# Tuning a nanobody against a cyanobacterial nuclease A inhibitor family protein

The starting design is a 118-residue nanobody that sits across a mostly loop-built surface of its target, a nuclease A inhibitor family protein from Cyanophyceae.

Target sequence: MINQVTENLKQTSHDLLMMSESEYPFEVVCWKDQAQEPLTNEKLLQLTSHPLETPIELVDLDYFFRNSAEEKEWHNEIQKQDVQKFQTMLKTLKHNLTDIQVYRLGTINIDVYIIGKTASGDLAGISTKVVET

Starting nanobody: QVQLQESGGGLVQAGGSLRLSCAASGSTSKIYYTGWYRQAPGKEREFVAAIDRRGRTNYADSVKGRFTISRDNAKNTVYLQMNSLKPEDTAVYYCAVVLYDDYDFKYWGQGTQVTVSS

Structure prediction before any mutation:
Amino acid sequence: MINQVTENLKQTSHDLLMMSESEYPFEVVCWKDQAQEPLTNEKLLQLTSHPLETPIELVDLDYFFRNSAEEKEWHNEIQKQDVQKFQTMLKTLKHNLTDIQVYRLGTINIDVYIIGKTASGDLAGISTKVVET
Amino acid sequence: QVQLQESGGGLVQAGGSLRLSCAASGSTSKIYYTGWYRQAPGKEREFVAAIDRRGRTNYADSVKGRFTISRDNAKNTVYLQMNSLKPEDTAVYYCAVVLYDDYDFKYWGQGTQVTVSS
């Protein structure tokens, strides 16, 4: 059977790029049965294969997407369509997941994990990359 | 901080062509969106054309089919090729950018005059 949470996340994220000094797509993440204990920094770094010394920054979900998911008066039709897609992705994340947190791993070349809990006890969400010099 | 310099304006006869350039310097890796706007005396500034980081373009209806926006990432320069110019195209042309992390139009060039004579 198809995992409905991961399918919903893929459907709403697959044609979006996260803007930074680069533009990376989103990938769906699912870590089965990992929501039974709190997601510690050490566990996150292990699950994502990052060194234990990797800096981690926690960011609010709405703040992380503040520039992608809000229409501006200067937006044309292309930007308005992008905003609508990001808004749909955000609603899908919030509908399918609880306790959503954005984790930014590293500096300059930052791996971003947007992770919450499913009703079935998994950690799931999406990941992307940003470049910030 | 980003600095923008327009060039390529001038006087041209109706039906002629001009190519405007917008050269960017400074934190150019942050540029997400580049637009061309124009302002004729006594009128409000109006949108002309834009190109985003992925190369997607958009044009005002009044210039579709006559103007083409393009980008040279190696030179950090955006071009506006203006063909079939009309006296109504007479204006000061400005380029402006939006940065991904300062997501509004705060960075504008000084403008270049385009005058189309009949």

Residues are numbered sequentially along each chain, without an antibody scheme. All structures and effects described here are computed predictions, and none has been checked in the laboratory.

The nanobody spans two target patches. One runs from L17 to the acidic E21 and E23, and meets binder S29, K30 and Y32 in CDR1, R53 and R54 in CDR2, and Y100 in CDR3. The other centres on target W74, which is surrounded by binder Y33, V98, Y103, D104 and F105. Each mutant is compared with the template, the best design so far, which is initially this one.

## R56->Y and Y103->N

With R56->Y in CDR2 and Y103->N in CDR3, computed binding goes down. Y56 still rests on target I78 but cannot keep the salt bridge to D82. N103 makes backbone hydrogen bonds to target N67 and K72, giving up the tyrosine's broad packing and its hydrogen bond to H75. Either loss could be responsible.

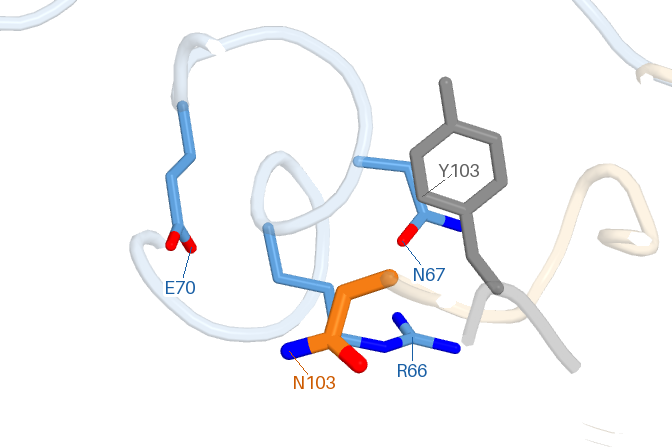
Y103->N near target R66, N67 and E70, with the old binder laid onto the new pose, the old side chain gray, the new one orange and the target residues blue. The close-ups each come from a single predicted structure, whose polar contacts are dashed; the discussion ignores those that don't recur across predictions.

## N58->L

The CDR2 mutant N58->L is predicted to bind more weakly. Asparagine lies against target N76, whereas leucine only grazes W74 and H75, and binder Y33 loses its hydrogen bond to target N76. This polar edge seems to suit an amide better than a hydrocarbon.

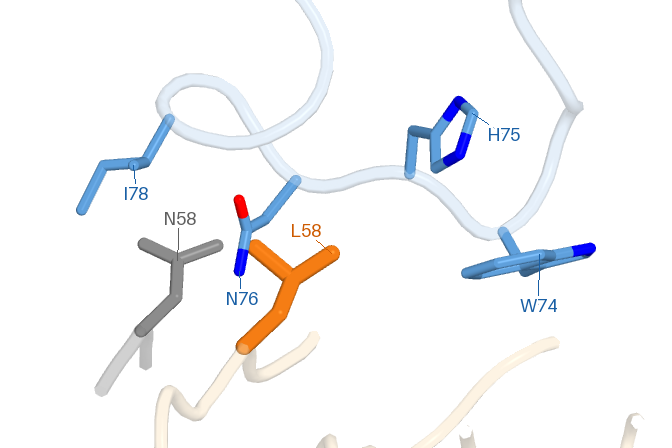
N58->L beside target W74, H75, N76 and I78.

## D52->Y and Y103->L

Combining D52->Y in CDR2 with Y103->L is expected to reduce affinity sharply. In the template, D52 only brushes target I78 and Q79, while Y103 reaches from target M19 to W74. The mutant cannot be placed reliably, so there are no new contacts to interpret.

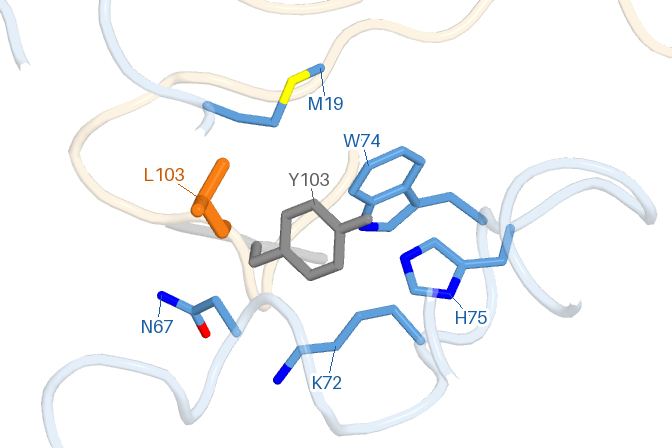
Y103->L with target M19, N67, K72, W74 and H75.

## R53->Q

R53->Q lowers computed binding. The arginine hydrogen-bonds to the backbone of target S20 and E21 and lies along E21 and E23, while glutamine settles against M19. A shorter, neutral side chain probably serves this acidic loop less well.

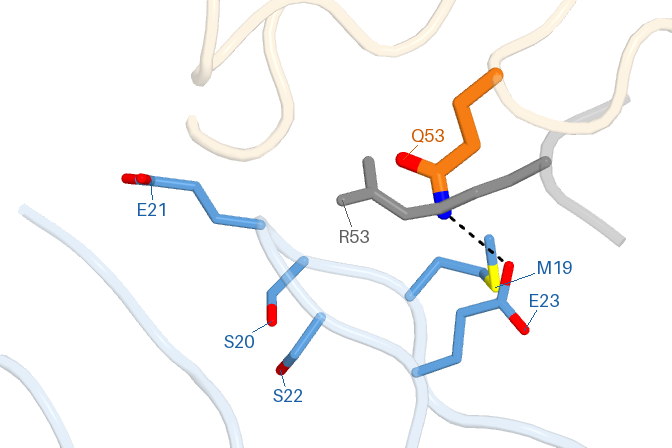
R53->Q beside the target stretch from M19 to E23.

## Y33->L and Y100->F

The pair Y33->L and Y100->F is predicted to weaken binding. L33 keeps contact with target W74 but loses Q79 and the hydrogen bond to N76. F100 reproduces the tyrosine's contacts with target M19, S20, E21 and N67. That casts suspicion on position 33, although neither mutation is tested alone.

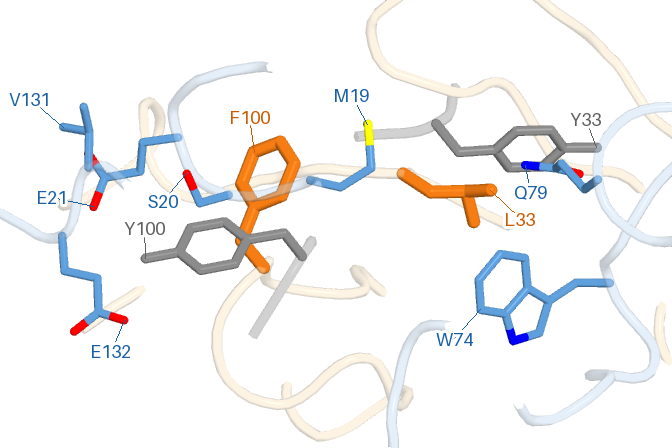
Y100->F and Y33->L with target M19, S20, E21, W74 and Q79.

## R54->N and Y103->W

Computed binding falls steeply with R54->N and Y103->W. R54 had touched target L17, and Y103 had fitted among target M19, N67, K72 and W74. An indole may be too bulky there, but without a trustworthy pose for the mutant that remains a guess.

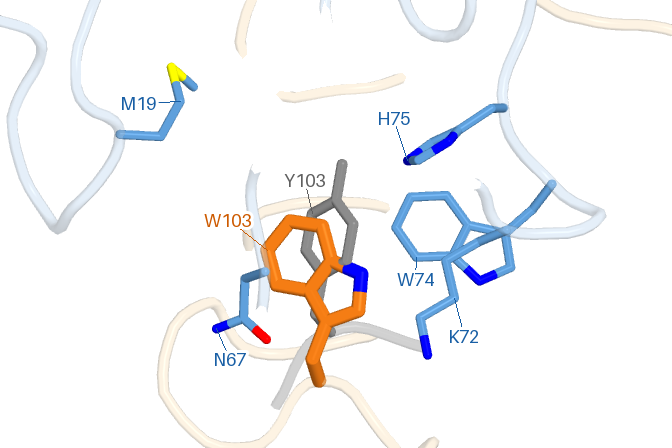
Y103->W with target M19, N67, K72, W74 and H75.

## R54->Y and Y100->M

The mutant carrying R54->Y and Y100->M is predicted to bind much more weakly. Residue 54 moves from target L17 to E23, and M100 retains only target S20, losing M19, E21 and the backbone bond to N67. The nanobody shifts, and its S29 lets go of target E21. A flexible methionine may be a poor substitute for a flat ring.

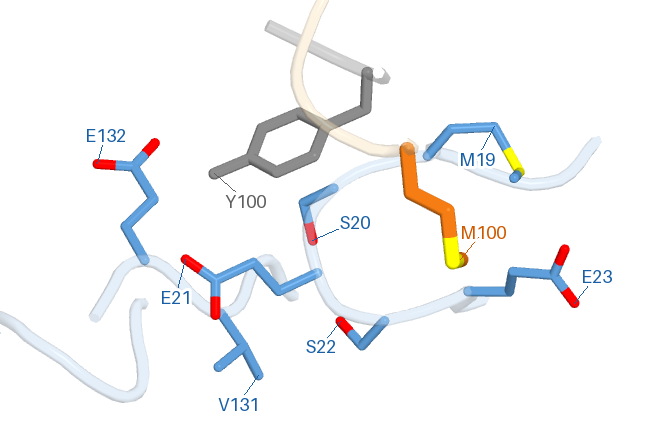
Y100->M near target M19 to E23, V131 and E132.

## K30->R and D101->Y

K30->R together with D101->Y in CDR3 is expected to reduce affinity. Yet R30 adds a salt bridge to target E21 and a hydrogen bond to the T133 backbone. Where D101 hardly reached target N67, Y101 makes backbone bonds to R66 and N67 and touches E132. These gains do not explain the result, though losses elsewhere might, including the bond from binder Y33 to target N76.

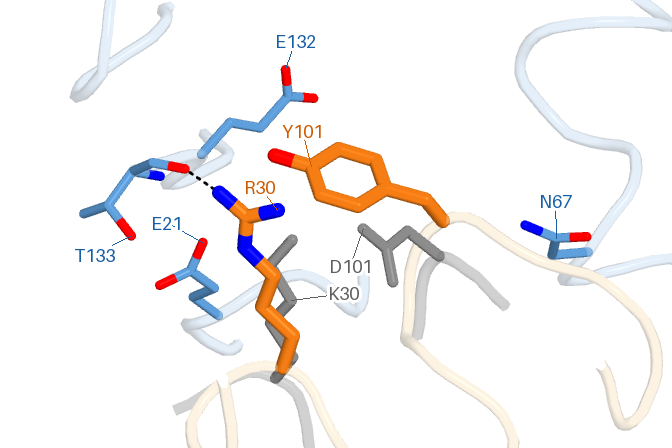
D101->Y and K30->R with target E21, N67, E132 and T133.

## Y33->S and R53->S

With Y33->S and R53->S, computed binding goes up. S33 keeps only target W74, and S53 gives up the acidic loop, merely skimming target M19. The nanobody resettles, bringing its Y32 and framework F47 against target W74 and its K30 to the backbone of target T133. Smaller side chains may allow a better overall fit. This mutant becomes the template.

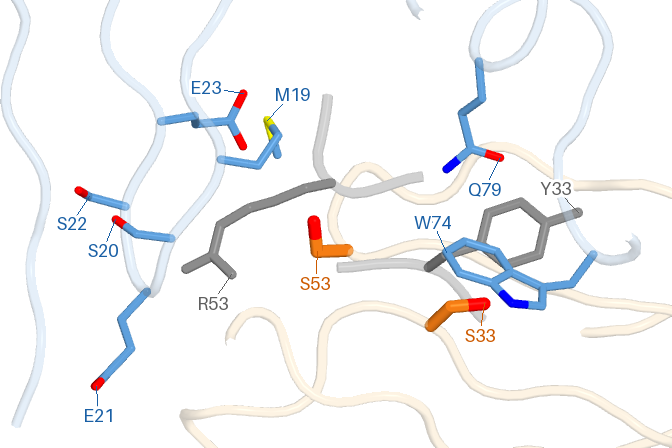
R53->S and Y33->S with target M19 to E23, W74 and Q79.

## Y32->V and S53->R

Y32->V with the reversion S53->R is predicted to tighten binding. V32 keeps target M19 while dropping W74 and Q79. The restored arginine lies against target M19, bonds to the S20 backbone and forms a salt bridge with E23, and binder Y103 and F105 gain contacts with target W74. This suggests that the earlier gain owed more to S33 than to removing the arginine. Both mutations are carried forward.

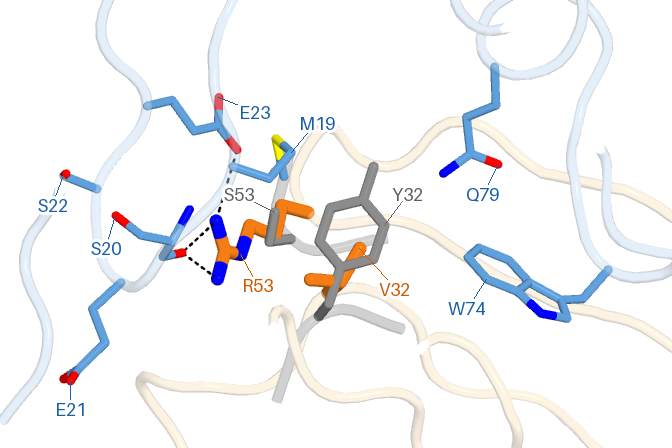
S53->R and Y32->V with target M19 to E23, W74 and Q79.

## D101->N

D101->N brings computed binding down. The residue keeps its backbone hydrogen bond to target R66 but loses the one to N67, and binder Y103 stops packing against target N67 and W74. The two side chains are similar in shape, so the aspartate's charge may help set the conformation of CDR3.

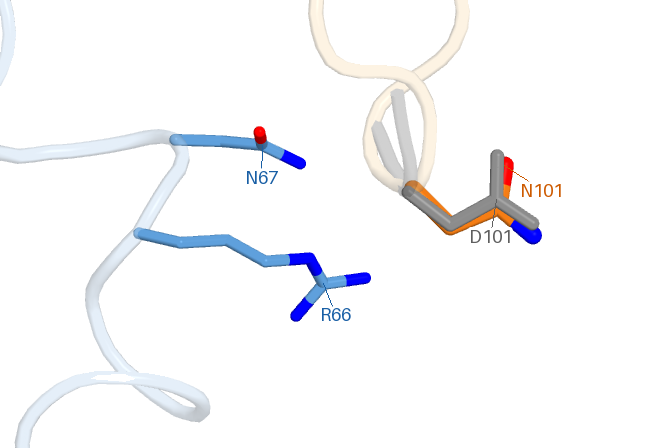
D101->N beside target R66 and N67.

## R53->K and R54->V

A large loss of affinity is expected from R53->K with R54->V. Both template arginines form salt bridges with target E23. K53 scarcely reaches the loop, and V54 finds no lasting partner. Lysine keeps the charge but lacks arginine's reach and forked hydrogen-bonding group, which may matter here.

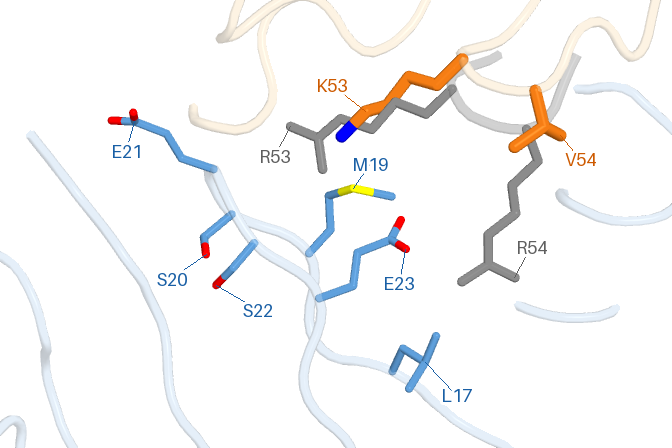
R53->K and R54->V near target L17 and M19 to E23.

## V32->M and V98->M

V32->M plus V98->M sends computed binding far down. The methionines touch the same target residues as the valines, M19 and W74 respectively. In CDR2, however, both salt bridges to target E23 disappear, and binder D52 switches from target N76 to Q79. The extra bulk may push the neighbouring loop out of register.

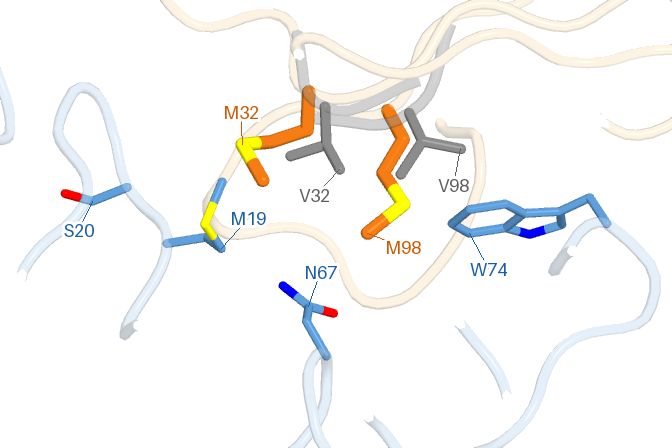
V32->M and V98->M with target M19, S20, N67 and W74.

## D52->K

The D52->K mutant is predicted to bind far more weakly. The aspartate hydrogen-bonds to target N76, and lysine is longer, oppositely charged and unable to accept such a bond. That is a plausible cause, but the mutant has no dependable pose to confirm it.

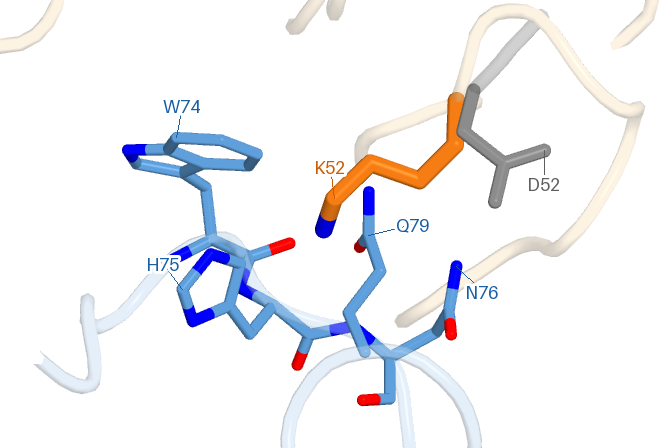
D52->K, laid onto the template's pose, near target W74, H75, N76 and Q79.

## Y100->N

Y100->N is expected to reduce affinity greatly. Asparagine still touches target S20 but loses E21, E132 and the backbone bond to N67, and binder Y103 loses its backbone bonds too. The ring appears both to fill this site and to steady CDR3.

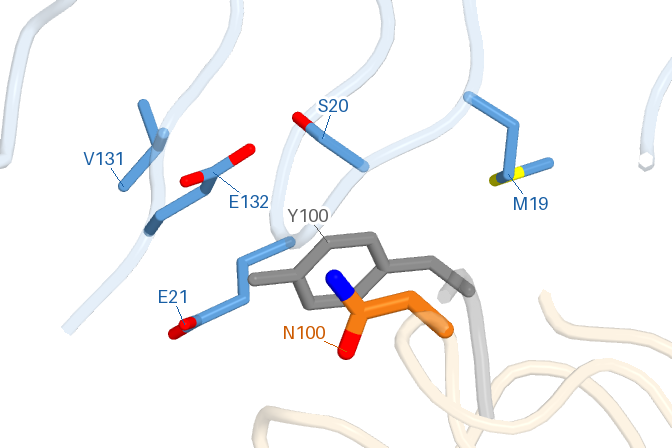
Y100->N with target M19, S20, E21, V131 and E132.

## Y103->P

Computed binding drops with Y103->P. Proline stays against target N67 and K72 but loses the packing with W74 and the backbone bonds to N67 and W74. Its constrained backbone, which has no amide hydrogen, probably fits this loop poorly.

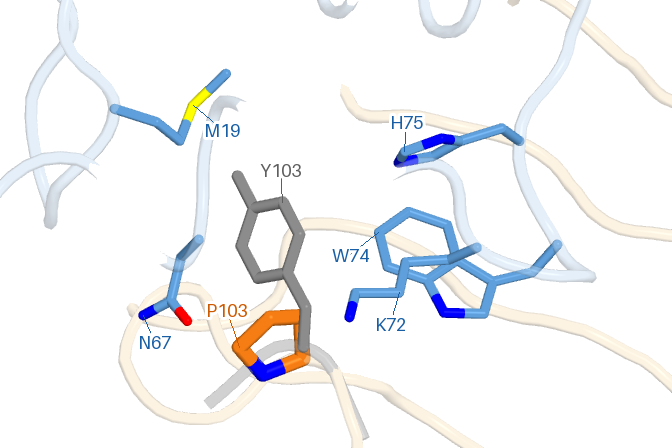
Y103->P with target M19, N67, K72, W74 and H75.

## F105->K

F105->K in CDR3 is expected to enhance affinity. Phenylalanine leans on target W74, whereas lysine has no persistent target contact, so the contacts do not explain the gain. Added positive charge may suit a surface bearing target E70 and E73. The mutation joins the template.

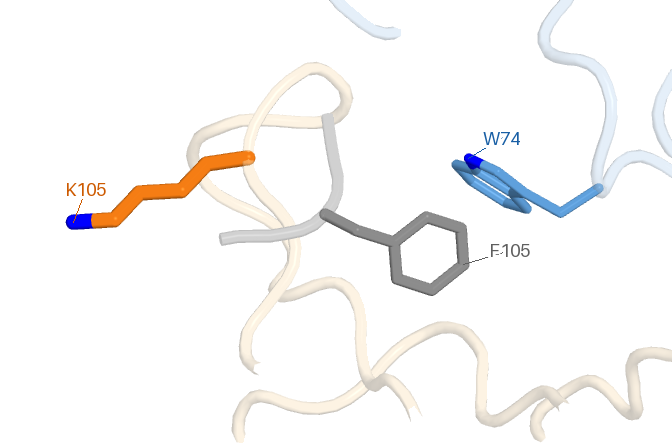
F105->K beside target W74.

## A50->M and R54->A

With A50->M and R54->A in CDR2, predicted binding is much weaker. M50 presses against target W74, which alanine hardly reached, while A54 forfeits the salt bridge to target E23. The lost charge pair, crowding at the tryptophan or both could be to blame.

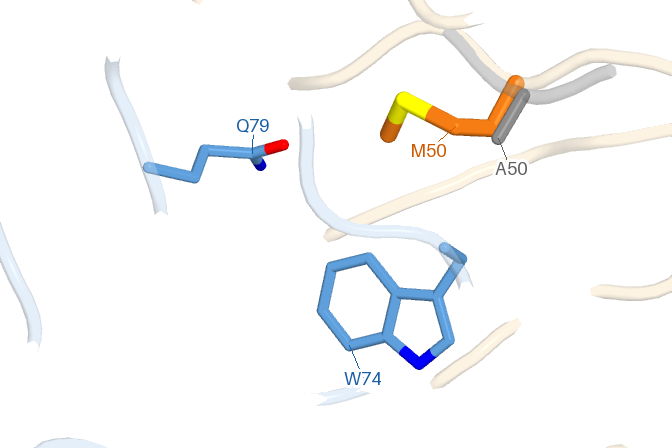
A50->M near target W74 and Q79.

## The resulting design: Y32->V, Y33->S and F105->K

The best design carries these three mutations, with R53 restored. Its interface is modelled with confidence, and it is predicted to bind far more tightly than the start.

Final nanobody: QVQLQESGGGLVQAGGSLRLSCAASGSTSKIVSTGWYRQAPGKEREFVAAIDRRGRTNYADSVKGRFTISRDNAKNTVYLQMNSLKPEDTAVYYCAVVLYDDYDKKYWGQGTQVTVSS

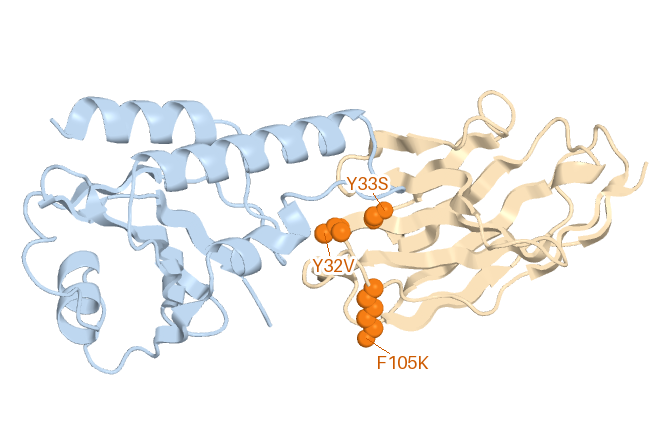
The whole final complex, with the target pale blue, the binder pale orange and the side chains that differ from the start as orange spheres.

## What this target wants

At the target's acidic loop, the predictions favor arginines at binder positions 53 and 54, both paired with target E23, while binder S29 and K30 hold target E21. Every mutant lacking R54 fares much worse, though each also carries a second mutation.

In CDR3, they favor an aromatic ring at 100 against target S20, E21 and E132, aspartate at 101, and tyrosine at 103 against target N67, K72 and W74. All three make backbone hydrogen bonds to target N67. Lysine is preferred to phenylalanine at 105.

Around target W74, the favored binder has compact S33 and V98 alongside framework F47, with polar D52 and N58 meeting target N76. The predictions argue against lysine at 52, leucine at 58, losing the ring at 100 and replacing Y103. Less certainly, since the mutations come in pairs, they also disfavor methionine at 32, 50 or 98. Extra contacts alone are a poor guide here, and the fit of the loops as a whole seems to matter more.